Substitutions in a minibinder against a Rop-like family nitrogen fixation protein

The target is a Rop-like family nitrogen fixation protein from Pseudomonadota, possibly a single domain of it.

Target sequence: MSEIDDLKAEIKKLSAKAMQAKMDLHDLSEELPINWPTIPEVAQKAHEAFAELEKKRAKLKSLETV

Starting binder sequence: SILREILRFFRFALRVARRLVRSRSMSRRARIEIVQELIAGGKRLGKRLSKVVERDPSISEETSITMFAIAWDGMSELYRLLRIIKAQPNQ

Predicted complex (target, then binder):
């Protein structure tokens, strides 16, 4: 498989992880004040997921514009 | 397929929750508890969706995004209906 194909597969997995983290954030916000102590952890998980996704998408874009 | 399971679950869950909004035979507390169980079921299905996408290379990113959007919309509507029931007079 090409480097681009490998990166696309990784982006798909990271996208799903980010979408699940987004749903976890939404669920938490709807259910507050229940589970309010988990806010920092749930927010950090979402932040990390979207940061990694953005990094990989930028790399893919750089490879496809050459 | 996981997509068929998602569609079937939310069709069922939303039908039940919408009926509970109008129910005159069940207490407000009982109706809240049922919708909360539907929400818990939707959370479990979302977590399974994530694992299926991770493990199945035949699922494209576009298809994955679409499936998560369906789950998002279904969950959002369940929470909305729960808020409506919670705002109703106690029985």
């Amino acid at each position: 498989m090409s480097e681009i194909d490998d990166l696309k597969a990784e982006i798909k997995k990271l996208s799903a992880k980010a979408m699940q983290a987004k749903m976890d954030l939404h669920d938490l916000s709807e259910e507050l004040p229940i589970n309010w102590p988990t806010i920092p952890e749930v927010a950090q998980k979402a932040h990390e997921a979207f940061a990694e996704l953005e990094k990989k998408r930028a790399k893919l874009k750089s490879l496809e514009t050459v | 397929s996981i997509l068929r399971e998602i569609l079937r679950f939310f069709r069922f869950a939303l039908r039940v929750a919408r009926r509970l909004v109008r129910s005159r035979s069940m207490s407000r507390r009982a109706r809240i508890e049922i919708v909360q169980e539907l929400i818990a079921g939707g959370k479990r299905l979302g977590k399974r969706l994530s694992k299926v996408v991770e493990r199945d290379p035949s699922i494209s990113e576009e298809t994955s995004i679409t499936m998560f959007a369906i789950a998002w919309d279904g969950m959002s509507e369940l929470y909305r209906l729960l808020r409506i029931i919670k705002a109703q007079p106690n029985q």

All structures, and all judgments of whether binding rises, falls or holds, are computed rather than measured.

1. In the binder, helix 2 residue Lys47 contacts target Gln20 and Asp24. On helix 3, Phe68 lies against target Ala16, Met19, Gln20 and Met23, Met75 grazes Met23 and Asp27, and Tyr79 touches Glu30 and hydrogen-bonds to Asp27 and Glu31. What does K47R + F68Y + M75K + Y79L do? The mutant is predicted to bind far worse and cannot be placed reliably. Losing the Tyr79 hydroxyl may contribute, but no substitution is isolated.

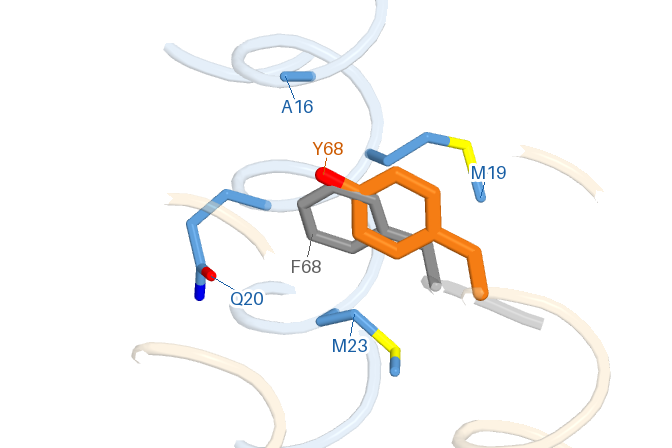
F68Y beside target Ala16, Met19, Gln20 and Met23, with the old side chain gray, the new one orange and target residues blue. These views use one predicted model apiece and draw its polar contacts as dashes; the description keeps to bonds found in a majority of the models.

2. Binder Lys47 makes a backbone hydrogen bond with target Gln20 and a salt bridge with Asp24. How does K47R fare alone? It is predicted to be neutral and is not kept. Arginine loses the hydrogen bond but retains the salt bridge, so the conserved charge may suffice.

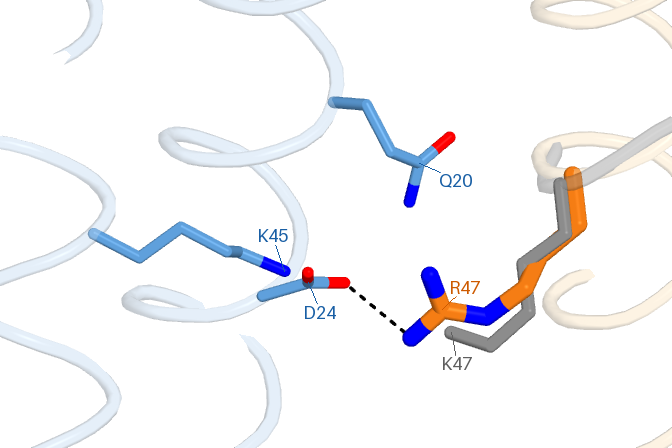
K47R with target Gln20, Asp24 and Lys45.

3. On binder helix 2, Ser50 meets target Gln20 and Glu54 brushes Lys13. On helix 3, Glu61 touches target Lys12 and Ser15 and pairs with Arg57, while Ile65 skims Ser15 and Arg57. What follows from S50G + E54A + E61K + I65L? The set is predicted to destabilize the complex greatly. Ala54 meets Lys13, but Gly50 makes little contact, and Lys61 and Leu65 make none that lasts. Charge reversal beside two basic target residues is a likely cause, and glycine may also weaken the helix.

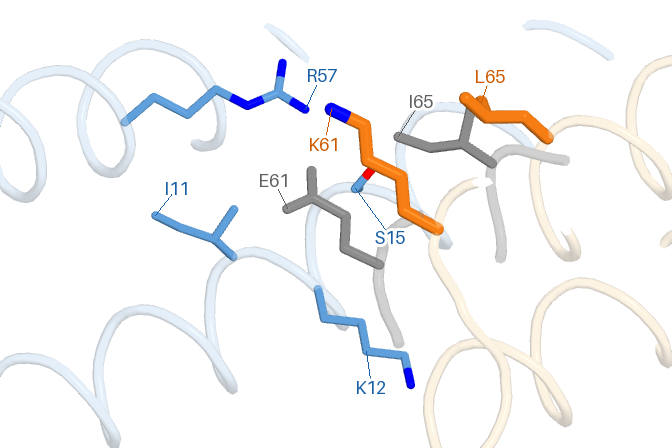
E61K and I65L with target Ile11, Lys12, Ser15 and Arg57.

4. Trp72, on binder helix 3, rests against target Lys22, Met23 and His26. What is the effect of W72Y? The mutant is predicted to bind better and becomes the parent sequence. Tyrosine touches the same residues, so the contacts do not explain the gain, though a smaller ring may fit more easily.

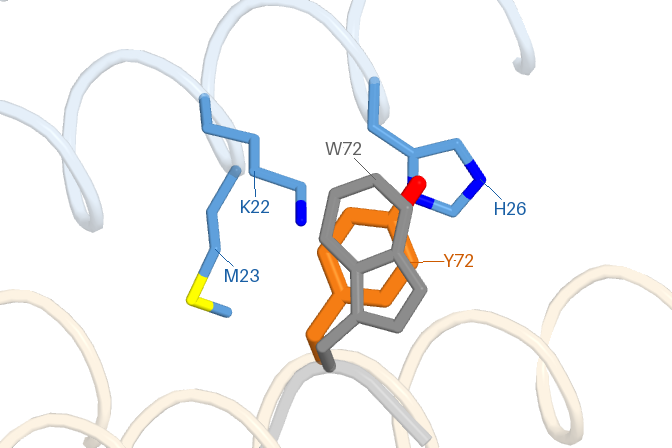
W72Y with target Lys22, Met23 and His26.

5. Binder Met75 only grazes target Met23 and Asp27. What happens with M75H? It is predicted to be strongly deleterious. His75 hydrogen-bonds to Asp27 and nearby binder residues gain contacts with His26, but Phe68 loses Gln20, and Ala71 and Tyr72 lose Met23. The rigid, polar ring may shift the helix, sacrificing hydrophobic packing.

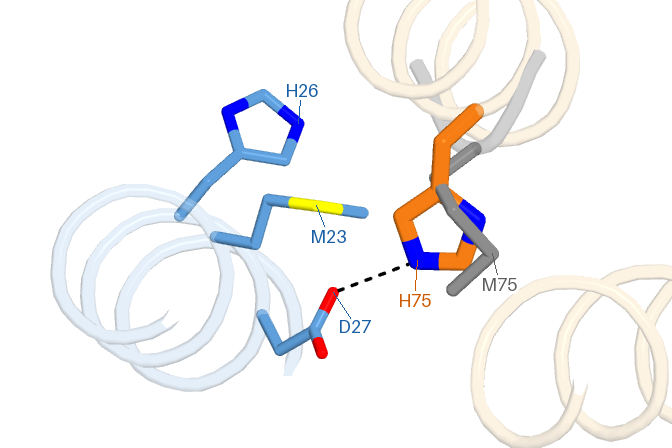
M75H with target Met23, His26 and Asp27.

6. In the parent sequence, Lys47 still forms a salt bridge with target Asp24. How does K47R do alongside Tyr72? Predicted binding is about the same, and the lysine stays. This time arginine loses the bridge and just brushes Gln20, suggesting that the ion pair matters little.

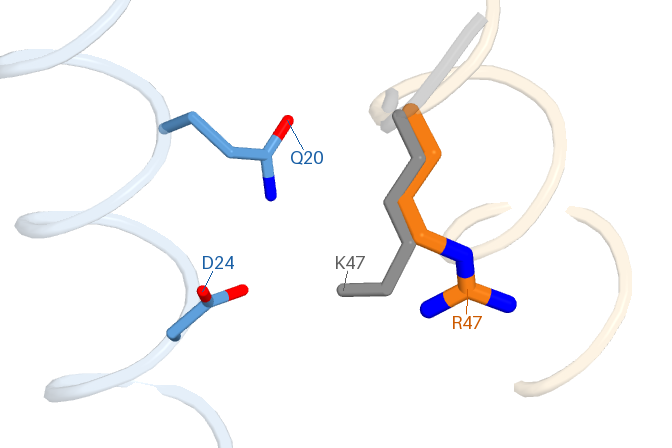
K47R with target Gln20 and Asp24.

7. Along binder helix 3, Glu61 pairs with target Arg57, Ile65 lies at the edge of Ser15 and Arg57, Phe68 covers the patch around Met19, and Tyr79 bonds to Asp27 and Glu31. What comes of E61L + I65K + F68R + Y79F? The mutant is predicted to bind much worse, with no dependable binding arrangement. Removing polar partners and placing a charge on a largely nonpolar patch could each be costly.

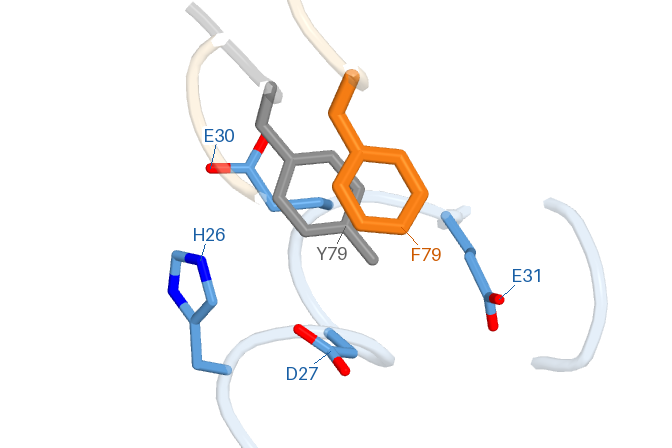
Y79F with target His26, Asp27, Glu30 and Glu31.

8. Binder Ile65 makes only glancing contact with target Ser15 and Arg57. What does I65L do by itself? It is predicted to be neutral and is set aside. Leucine, which branches farther from the backbone, reaches Met19, but this contact apparently adds little.

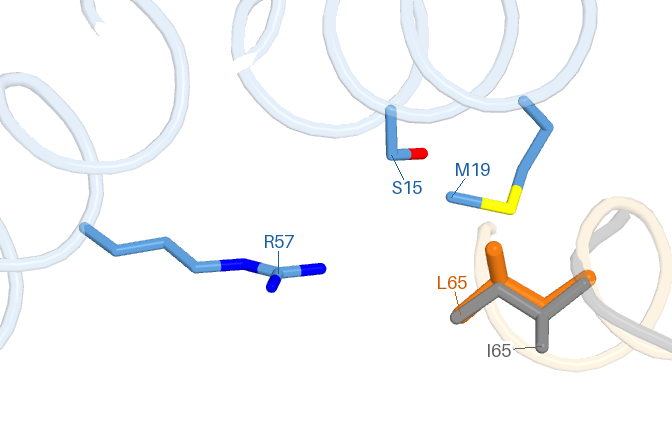
I65L with target Ser15, Met19 and Arg57.

9. Binder Met75 sits loosely by target Met23 and Asp27. How does M75V compare? It is predicted to destabilize the complex. Valine just reaches Asp27, and binder Tyr79 loses its hydrogen bond to that residue. Given the histidine result too, methionine's long, flexible chain may fit here without disturbing its neighbors.

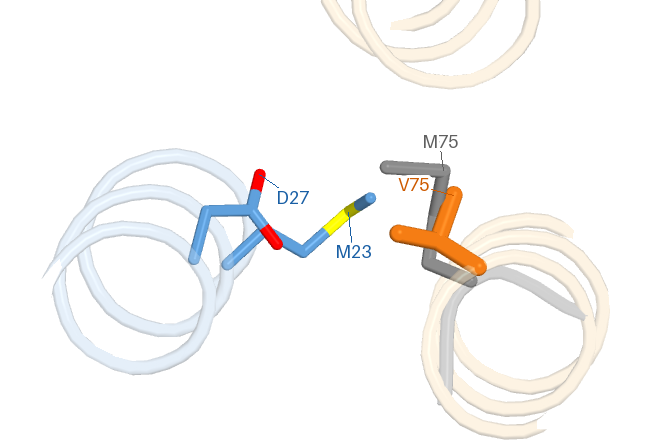
M75V with target Met23 and Asp27.

10. Leu7 and Val21, on binder helix 1, have no lasting target contact, while Tyr72 touches target Lys22, Met23 and His26, and Met75 skims Met23 and Asp27. What results from L7E + V21A + Y72L + M75Q? The mutant is predicted to bind worse. Leu72 keeps the same partners and Gln75 hydrogen-bonds to Asp27, but the Tyr79 bond to Asp27 and the Lys47 salt bridge disappear. Glutamine may compete with Tyr79, although the helix 1 substitutions could also affect the fold.

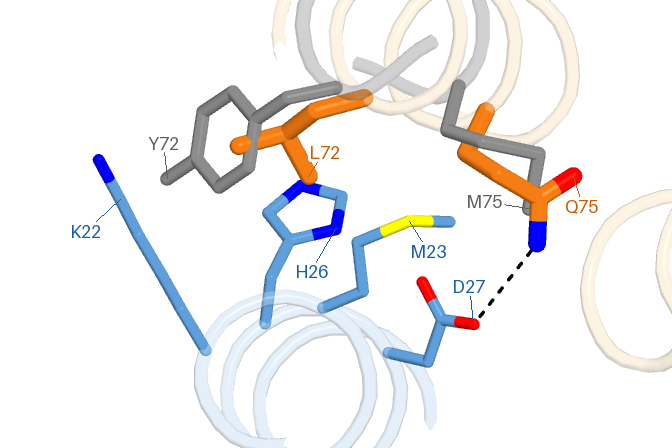
Y72L and M75Q with target Lys22, Met23, His26 and Asp27.

11. In the binder, Val35 of helix 2 lies outside the interface, Lys47 pairs with target Asp24, Glu54 brushes Lys13, and Ile65 skims Ser15 and Arg57. What about V35T + K47R + E54I + I65L? The set is predicted to stabilize the complex, and this mutant becomes the parent sequence. Ile54 lies against target Lys13 and Lys17, Leu65 reaches Met19, Arg47 grazes Gln20, and Thr35 stays clear. Since K47R and I65L are each neutral alone, isoleucine packing along the lysines' hydrocarbon stems is a plausible explanation, though it is not tested separately.

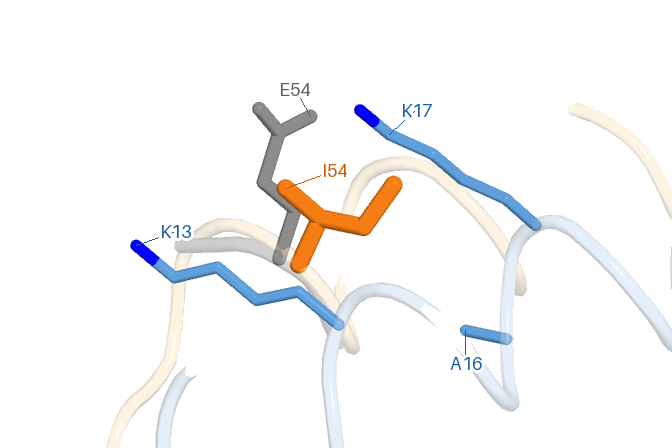
E54I with target Lys13, Ala16 and Lys17.

12. Binder Thr35 and helix 3 residue Ala69 make no persistent target contact, Ser50 meets target Gln20, and Phe68 covers Ala16, Met19 and Met23. How does T35V + S50Y + F68Y + A69E fare? It is predicted to be neutral and is not adopted. Tyr50 reaches Ala16 and Lys17, Tyr68 trades Met23 for Gln20, and binder Ile54 loses Lys17. Gains and losses may cancel.

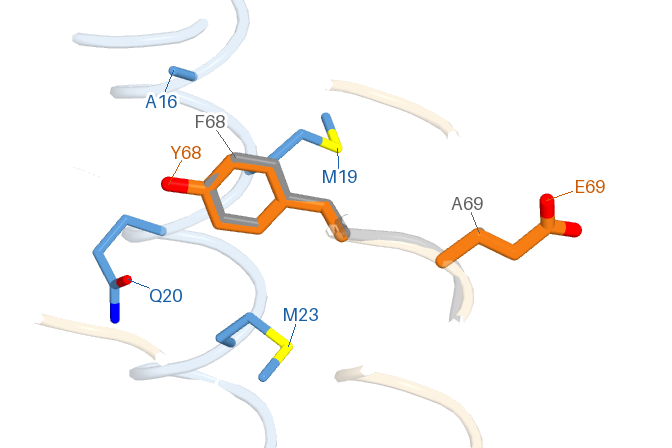
F68Y and A69E with target Ala16, Met19, Gln20 and Met23.

13. With binder Phe68 resting on target Ala16, Met19 and Met23, what does F68Y do alone? Predicted binding hardly changes, so phenylalanine remains. Tyrosine keeps Ala16 and Met19 and hydrogen-bonds to the Ala16 backbone, but leaves Met23. Either aromatic ring seems to suit the patch.

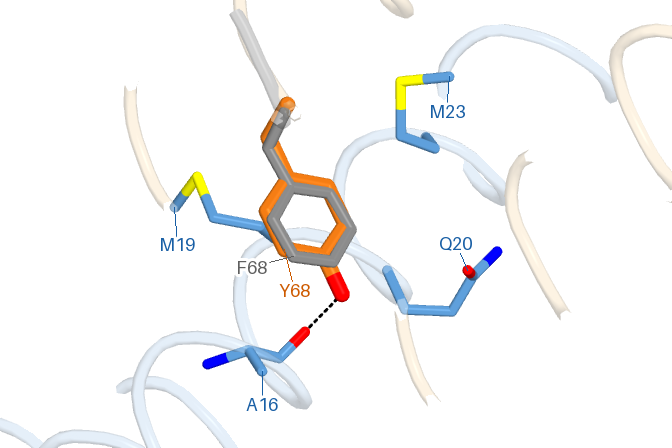
F68Y with target Ala16, Met19, Gln20 and Met23.

14. In the binder loop, Ile59 makes a backbone hydrogen bond with target Lys12, which Ser60 brushes. On helix 3, Phe68 covers target Ala16, Met19 and Met23, and Ala71 touches Met23. What follows from I59L + S60A + F68I + A71S? The set is predicted to be highly deleterious. Positions 59 and 60 keep their contacts, but Ile68 retains only Met19 and Ser71 scarcely reaches Met23. Reduced hydrophobic coverage is a likely reason.

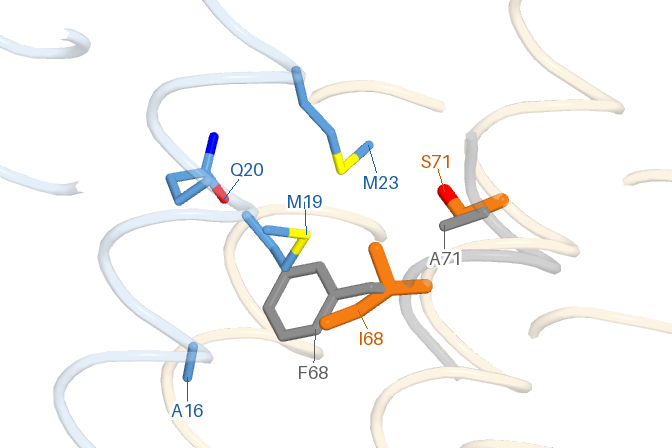
F68I and A71S with target Ala16, Met19, Gln20 and Met23.

15. On binder helix 2, Lys43 touches target Asp27 and pairs with Glu31, and Val53 contacts Lys12 and Ala16. Binder Ser60 grazes Lys12, and Glu61 pairs with Arg57. What does K43L + V53I + S60E + E61F do? It is predicted to destabilize the complex severely, leaving the binder's position uncertain. Removing salt-bridge partners at both ends of the interface may be responsible.

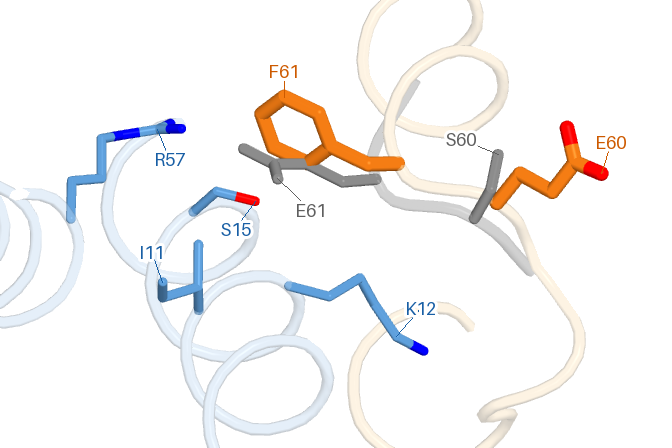
E61F and S60E, with the mutant laid onto the earlier design's pose, beside target Ile11, Lys12, Ser15 and Arg57.

16. Binder Ser50 touches target Gln20, Ile54 touches Lys13 and Lys17, Ala71 meets Met23, and Tyr72 meets Lys22 and His26. What is the result of S50T + I54Y + A71D + Y72S? The mutant is predicted to bind far worse. Thr50 and Tyr54 move to Ala16, Asp71 hardly reaches Met23, Ser72 loses contact, and Phe68 leaves Met23. A charge beside the methionine and the missing ring at 72 probably undermine the central packing.

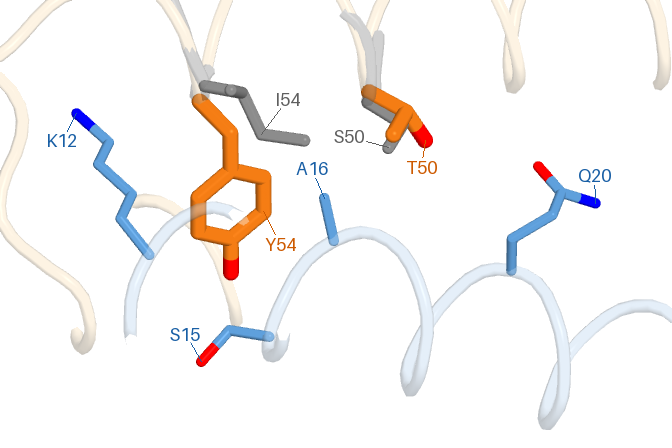
I54Y and S50T, with the old binder laid onto the new pose, beside target Lys12, Ser15, Ala16 and Gln20.

17. Binder Lys43 and Tyr79 both engage target Asp27 and Glu31, Val53 contacts Lys12 and Ala16, and Glu61 pairs with Arg57. How does K43H + V53F + E61R + Y79W compare? It is predicted to be very deleterious, and no trustworthy complex emerges. Arg61 could repel Arg57, and the larger rings may crowd the interface, but these effects cannot be separated.

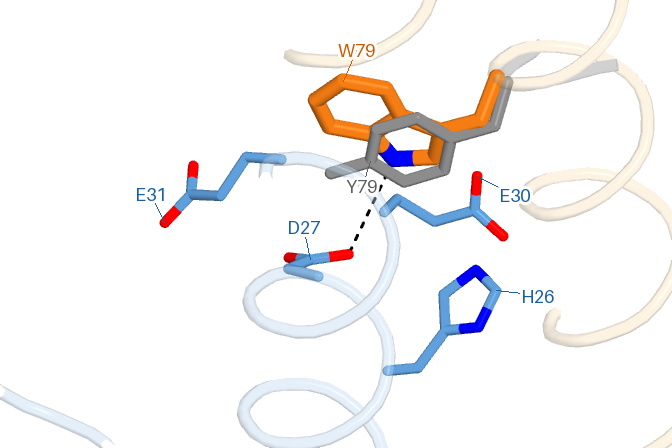
Y79W with target His26, Asp27, Glu30 and Glu31.

18. Ser76, on binder helix 3, lightly touches target His26. What happens with S76Y? It is predicted to be neutral and is not retained. Both Tyr76 and binder Tyr79 now lie against His26, so this spot seems to accept a ring without rewarding it.

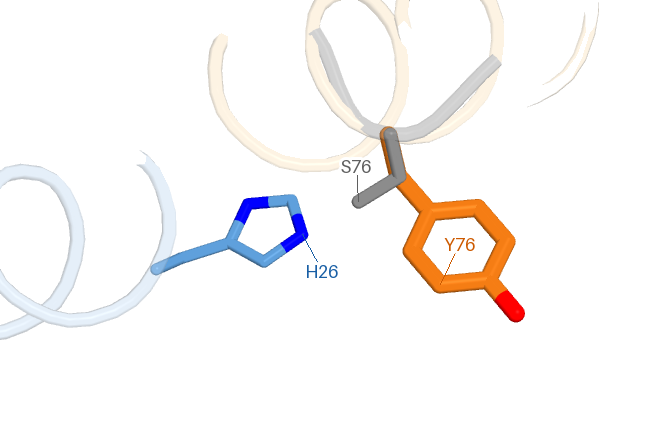
S76Y with target His26.

The best design carries V35T + K47R + E54I + I65L + W72Y and is predicted to bind far better than the start, with a confidently modelled interface.

Final binder sequence: SILREILRFFRFALRVARRLVRSRSMSRRARIEITQELIAGGKRLGRRLSKVVIRDPSISEETSLTMFAIAYDGMSELYRLLRIIKAQPNQ

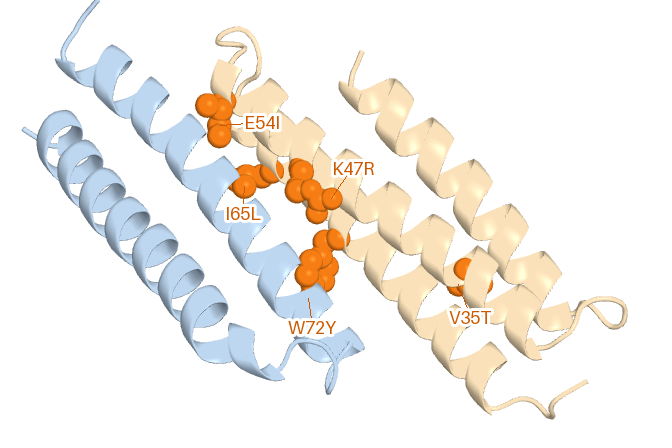
The final complex, with the target pale blue, the binder pale orange and side chains that differ from the start as orange spheres.

The predictions favor a nonpolar center flanked by matched charges. Target Ala16, Met19 and Met23 suit phenylalanine or tyrosine at binder position 68, with alanine at 71. Tyrosine is preferred to tryptophan at 72, against target Lys22 and His26. Methionine does best among the residues tried at 75, despite its slight contact. Isoleucine at 54 appears to suit target Lys13 and Lys17, while binder positions 47, 65 and 76 tolerate the single substitutions tried.

At one end, binder Glu61 pairs with target Arg57, and Val53, Asp56 and Ile59 make backbone hydrogen bonds with Lys12. At the other, binder Lys43, Tyr79 and Arg83 supply positive charges and a hydroxyl to the acidic cluster of Asp27, Glu30 and Glu31. The predictions argue against replacing Lys43, Glu61 or Tyr79, removing the ring at 68, or making 71 polar, although that evidence comes only from combined substitutions. They also disfavor gaining a hydrogen bond at 75 at the expense of neighboring contacts.